Stepwise changes to a nanobody against a GIY-YIG nuclease family protein

The target was a GIY-YIG nuclease family protein from Chromatiales.

Target sequence: MRSDASYPATHISYQLHIRINKDIRIVAGALGSCNFVAGNYVYTGSARRNLAARIQRHLSDHKKLRWHIDYLLAHPAVEIVEVETSAIPECQWNKTLSGTVPCSGFGASDCRRHCGSHLKKV

Starting nanobody, numbered sequentially along its chain: QWQLVESGGGLVQAGGSLRLSCTASGFTEIIKKMGWYRQTAGNEREWVAFINGFGVTDYADSVEGRFTISRDNAKNTVYLQMNSLKPEDTAVYYCAAVVRPHSSYRTTEYWGQGTPVTVSS

Structure prediction before any mutation:
Amino acid sequence: MRSDASYPATHISYQLHIRINKDIRIVAGALGSCNFVAGNYVYTGSARRNLAARIQRHLSDHKKLRWHIDYLLAHPAVEIVEVETSAIPECQWNKTLSGTVPCSGFGASDCRRHCGSHLKKV
Amino acid sequence: QWQLVESGGGLVQAGGSLRLSCTASGFTEIIKKMGWYRQTAGNEREWVAFINGFGVTDYADSVEGRFTISRDNAKNTVYLQMNSLKPEDTAVYYCAAVVRPHSSYRTTEYWGQGTPVTVSS
């Protein structure tokens, strides 16, 4: 439960389970304005090196806002409530989620599988 | 031992202003966000405002445009500037700190003892 959390060496992907406590609007960098209704969301990402450090960065309030997810997580109504990891590649794992796309293109700038979004409302 | 110390409450006429402050001390872990709740007699506590470590603020609809939350990072202190006060703003105002343990995604919410605010008509 401390900062020494570790993940299996074969795990390359993660899912952030996010609670948004009220309807909000954010500006996600160059993606522009996105509206989120209150509810539960899942963000799927990956890190080939140092998965734990990537996850720890998402939990931190001491970072420059660079990625779409950074702008969402910077909102006070937004909380990470659970983190999962997997050996399943990011896009494949994202496709297993049943849900709606709140903001087209969110988290998918490097996606070559036309996922539309790596953030889904569940 | 942690403390959240509120001040600035009191009696004010409708249309007036008050500034609440809350200083956090003794927290060994990072405070993710700080803010305010309020409670009227016979009701549950109502969220009012939060400010997080990025300086981003959020407000309940009932106070947006009238209340402003701010922080002094050097003093671990947050302020609630309450303008255009209405009798329905009468409540005990509680400082809250949301704290994240080191390696955990979970948070714990801590509360001050409250500072009463009365807005007379």

All structures and binding effects described here were predicted by computation, not measured in a laboratory.

1. The starting nanobody served as the first template and received Phe50→Leu in CDR2, where the phenylalanine grazed the target's Pro76. For binding, the change was predicted to be harmful. The mutant could not be placed reliably on the target. So light a contact hardly explained the loss, and the ring may also have supported neighbouring binder residues.

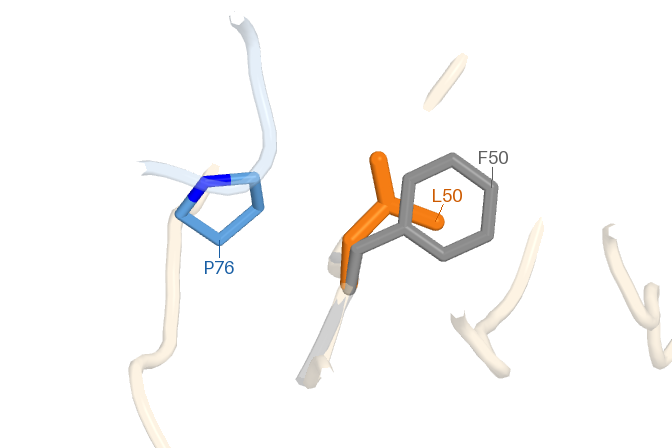
Phe50→Leu beside target Pro76, with the old side chain gray, the new one orange and the target blue. Only one of the repeated predictions is pictured each time, with dashes for its possible hydrogen bonds; the text counts only contacts that most of the models share.

2. Asp58→Ile + Ser103→Leu altered CDR2 and CDR3. Asp58 formed a salt bridge with the target's Lys22 and lay against its His75 and Pro76, while Ser103 had no lasting contact. Relative to the template, the pair weakened the predicted association. No dependable pose emerged. Losing the charge pair was a plausible cause, though the leucine could have contributed.

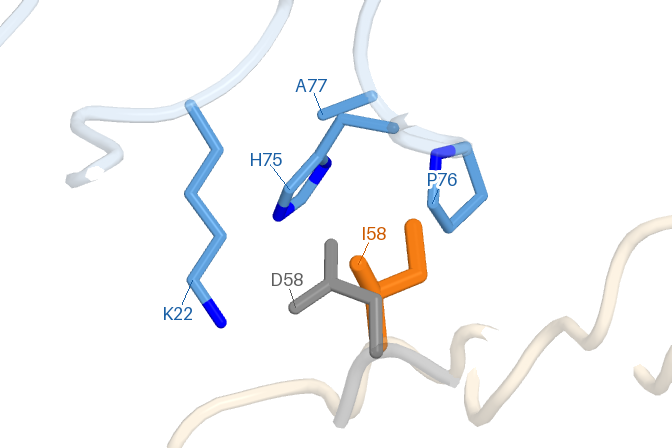
Asp58→Ile with target Lys22, His75 and Pro76.

3. Asp58→Val + Tyr105→Trp replaced the same aspartate and a CDR3 tyrosine that rested on the target's Leu59 and its strand from Val81 to Val83. These changes weakened the modelled interaction, and the new contacts were uncertain. Valine could not keep the salt bridge, and tryptophan may have been too bulky beside the strand.

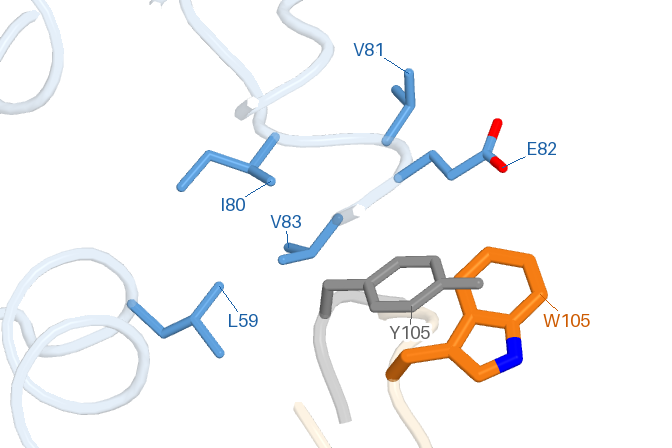
Tyr105→Trp laid onto the template's pose, near target Leu59 and Ile80 to Val83.

4. In Lys32→Pro + Asn52→Ser, the CDR1 lysine had leaned on the target's Asp61. The CDR2 asparagine had hydrogen-bonded to the target backbone at Ala74 and touched Pro76. With this mutant, interaction was predicted to be disfavoured, and no trustworthy complex resulted. Proline, which restricts the backbone, may have distorted CDR1, but neither change was tried alone.

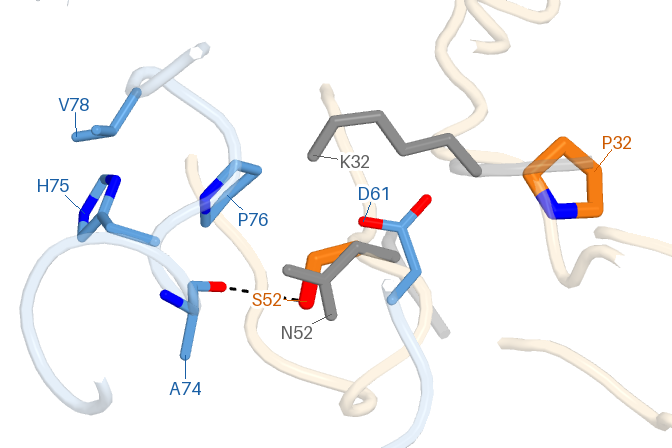
Lys32→Pro + Asn52→Ser near target Asp61, Ala74 and Pro76.

5. Phe54→Gly removed a CDR2 ring that sat against the target's Asp61, Lys63, Leu65 and Ala74. The mutant was computed to bind worse, so the starting design remained the template. Its placement was unclear, but glycine presumably left that patch uncovered and loosened the loop.

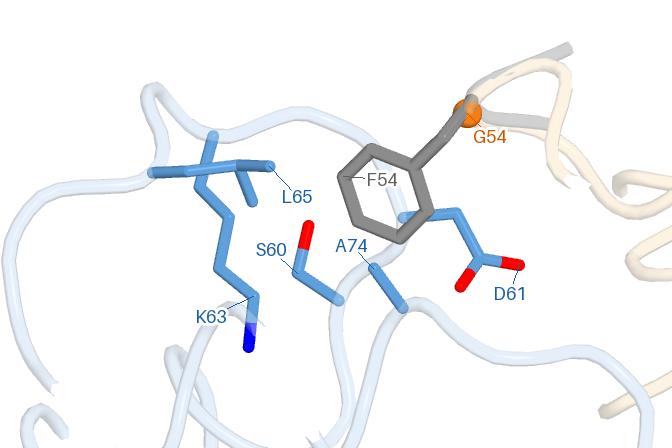
Phe54→Gly laid onto the template's pose, among target Asp61, Lys63, Leu65 and Ala74.

6. Ile30→Ser replaced a CDR1 residue with no consistent target contact. For predicted binding, the change was beneficial, and this mutant became the template. Ser30 only brushed the target's Asp61, too little to explain the gain clearly. A small polar group may have suited that charged neighbourhood better than a hydrocarbon.

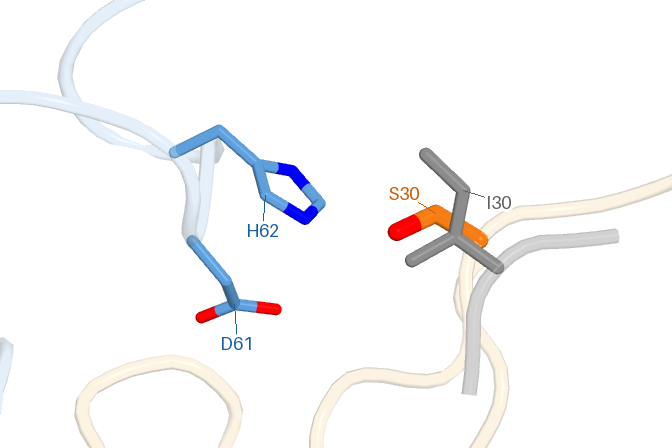
Ile30→Ser near target Asp61 and His62.

7. Phe54→Ser + Ser103→Gly was built on the Ser30 template. There Phe54 covered the same patch, and Ser103 skimmed the target's Ser3, Asp4 and Gln56. Compared with that template, the computed association was far weaker. No reliable pose was obtained, but serine was probably too small and polar to stand in for the ring.

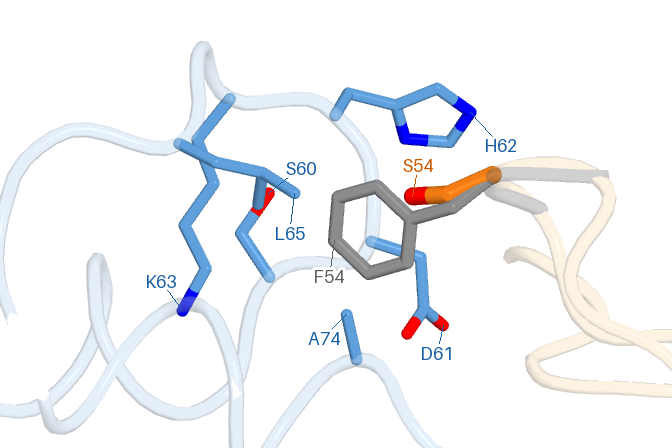
Phe54→Ser laid onto the template's pose, with target Asp61, Lys63, Leu65 and Ala74.

8. Lys32→Pro + Ser103→Gly replaced the lightly engaged serine and a lysine that now formed a salt bridge with the target's Asp61. The pair greatly weakened the predicted interaction and left the binding geometry unresolved. Both mutants containing Pro32 fared poorly, which suggested a cost from lost charge or backbone strain without isolating it.

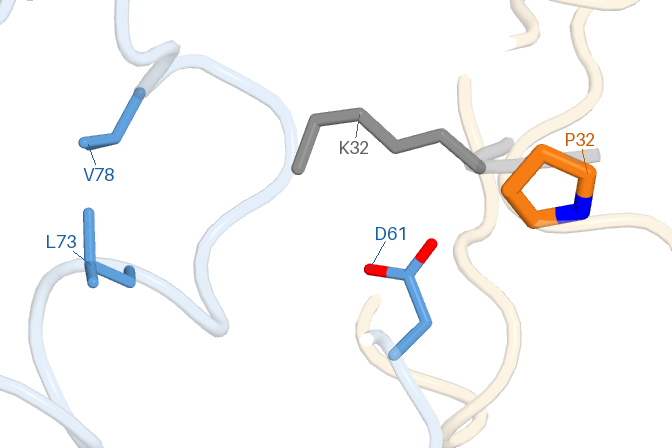
Lys32→Pro laid onto the template's pose, near target Asp61, Leu73 and Val78.

9. Phe54→Gly + Ser103→Gly removed both the ring beside the target's Leu65 and the hydroxyl near its Gln56. Interaction was strongly disfavoured in the prediction, with no convincing bound arrangement. Since Phe54→Gly had already been unfavourable alone, lost aromatic packing was the likeliest contributor.

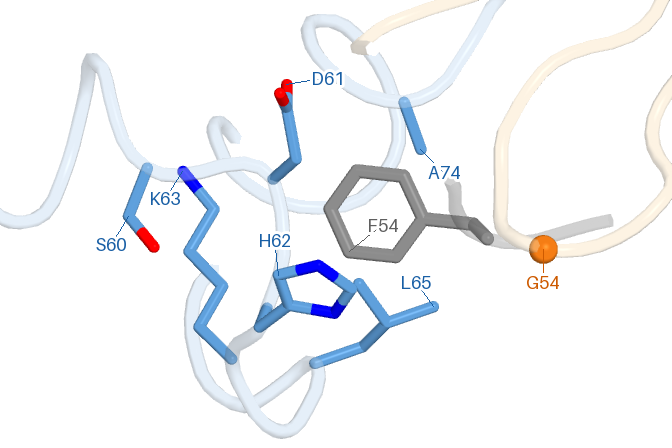
Phe54→Gly with target Asp61, Lys63, Leu65 and Ala74.

10. Ile31→Glu changed a CDR1 residue in marginal contact with the target's Asp61. The mutant was predicted to bind far worse, and its contacts could not be assigned. Glutamate may have repelled the aspartate, or the isoleucine may have been needed to hold the loop's shape.

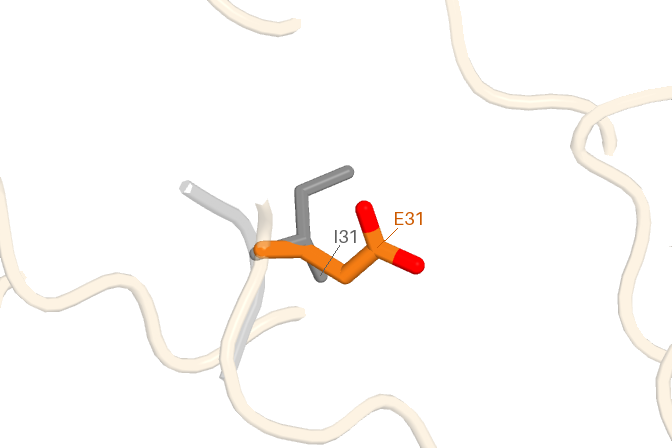
Ile31→Glu, with no target residue close enough to be drawn.

11. Ser103→Thr added a methyl group to the CDR3 residue that skimmed the target's Ser3, Asp4 and Gln56. For modelled binding, this was essentially inconsequential, and the template was kept. Threonine made no persistent contact, suggesting that those glancing touches contributed little in this template.

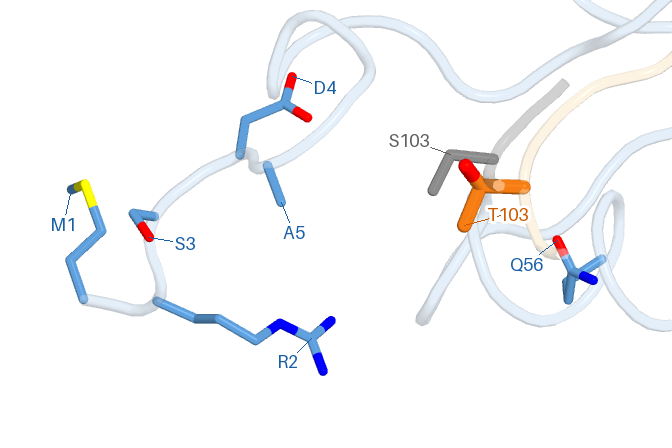
Ser103→Thr near target Ser3, Asp4 and Gln56.

12. Asn52→Ser + Gly53→Ser altered adjacent CDR2 residues. Asn52 hydrogen-bonded to the target backbone at Ala74, and Gly53 scarcely reached the target's Asp61. Relative to the template, the pair greatly strengthened the predicted association and was carried forward. Ser52 kept the Ala74 bond and rested on the target's Pro76, while Ser53 pressed against Asp61 and bonded to its backbone. Elsewhere, binder Val56 met the target's Ala74 and His75, binder Lys32 traded its salt bridge for a bond to the target backbone at Val78, and binder Asp58 left Pro76. Small hydroxyl side chains may have let CDR2 sit more snugly, although neither serine could be credited alone.

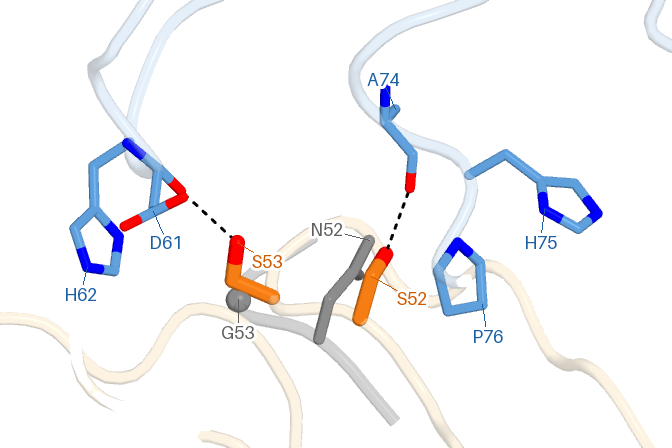
Asn52→Ser + Gly53→Ser with target Asp61, Ala74, His75 and Pro76.

13. Lys32→His + Ser103→Gly was made on the new template, where Lys32 touched the target's Asp61 and bonded to its Val78 backbone, and Ser103 now hydrogen-bonded to the target's Gln56. With this mutant, interaction was predicted to be favoured, and it became the template. His32 lay against Asp61 and hydrogen-bonded to it, while Gly103 bonded to Gln56 through its own backbone. Binder His102 also settled against Gln56 and gained hydrogen bonds to it and the target's Asp4. Histidine may have offered a better-placed donor, and glycine may have let CDR3 adjust. Gly103's earlier poor showings had all come alongside Pro32 or the loss of Phe54.

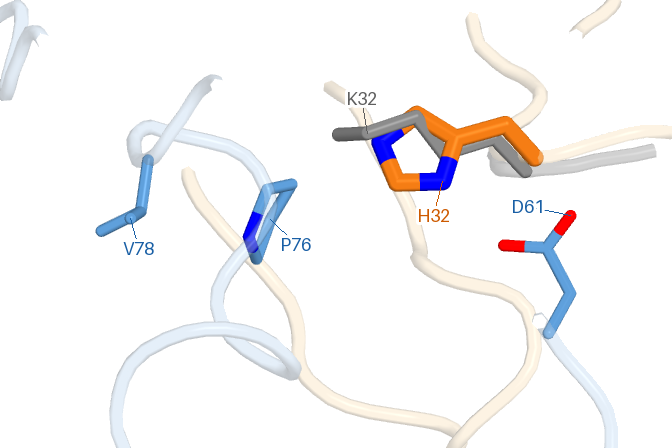
Lys32→His with target Asp61, Pro76 and Val78.

14. Glu29→Phe + Phe54→Ala changed a CDR1 glutamate with no stable contact and the ring covering the target's Asp61, Lys63, Leu65 and Ala74. Together they sharply weakened the computed interaction, and no credible pose was found. Alanine, like glycine and serine, was probably too small for the patch, though Phe29's effect was unknown.

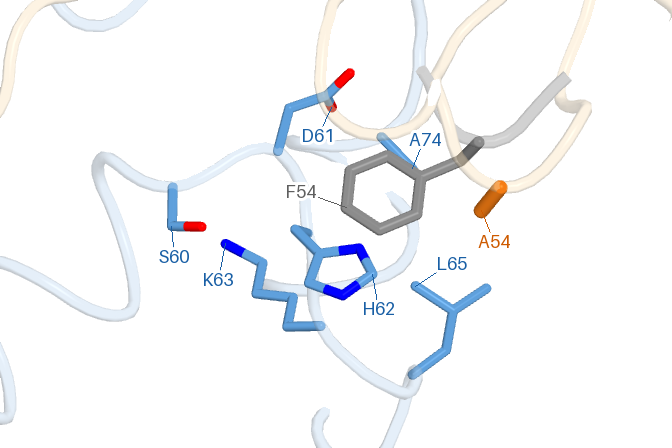
Phe54→Ala among target Asp61, Lys63, Leu65 and Ala74.

15. Gly103→Ser + Tyr105→Arg replaced the glycine bonded to the target's Gln56 and the tyrosine lying along its strand from Ile80 to Val83. The mutant was predicted to bind far worse and was not kept. Ser103 only grazed the target's Gln56 and Leu59, and Arg105 retained just Val81 on the strand. A flexible, charged chain probably covered that surface less well than a flat ring, and losing the Gln56 bond may have added to the cost.

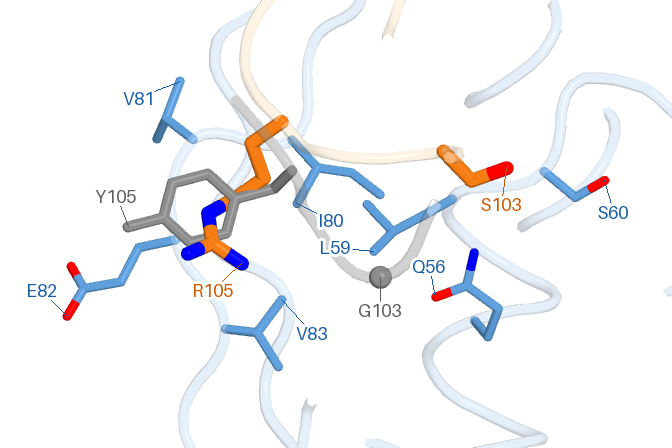
Gly103→Ser + Tyr105→Arg with target Gln56, Leu59 and Ile80 to Val83.

The best design overall was mutant 13, carrying Ile30→Ser + Lys32→His + Asn52→Ser + Gly53→Ser + Ser103→Gly. It was predicted to bind far better than the start, and its interface was modelled with confidence.

Final sequence: QWQLVESGGGLVQAGGSLRLSCTASGFTESIHKMGWYRQTAGNEREWVAFISSFGVTDYADSVEGRFTISRDNAKNTVYLQMNSLKPEDTAVYYCAAVVRPHGSYRTTEYWGQGTPVTVSS

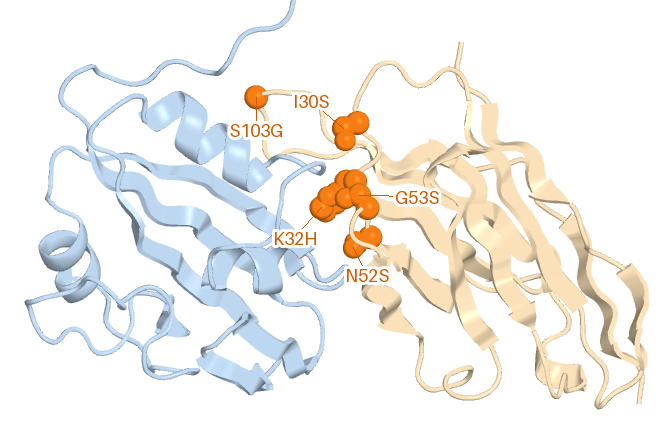
The final complex, with the target pale blue, the binder pale orange and side chains that differ from the start as orange spheres.

The predictions favoured a binder that surrounded the target's Asp61 with polar partners: hydrogen bonds from Ser30, His32 and Ser53, and a salt bridge from Arg100. Along the target's Ala74 to Pro76, they favoured a small hydroxyl at binder position 52, tested together with Ser53, flanked by nonpolar Phe50 and Val56. Complementary charges paired binder Lys33 with target Glu79, and binder Asp58 with target Lys22. In CDR3, His102 and a flexible Gly103 engaged the target's Gln56.

The preferred designs also kept aromatic rings on the broader surfaces, with Phe54 on the patch around the target's Leu65 and Tyr105 along its strand. The predictions argued against small residues at 54, leucine at 50 and glutamate at 31. On evidence from paired changes only, they also discouraged proline at 32, hydrophobic replacements for Asp58, and tryptophan or arginine at 105.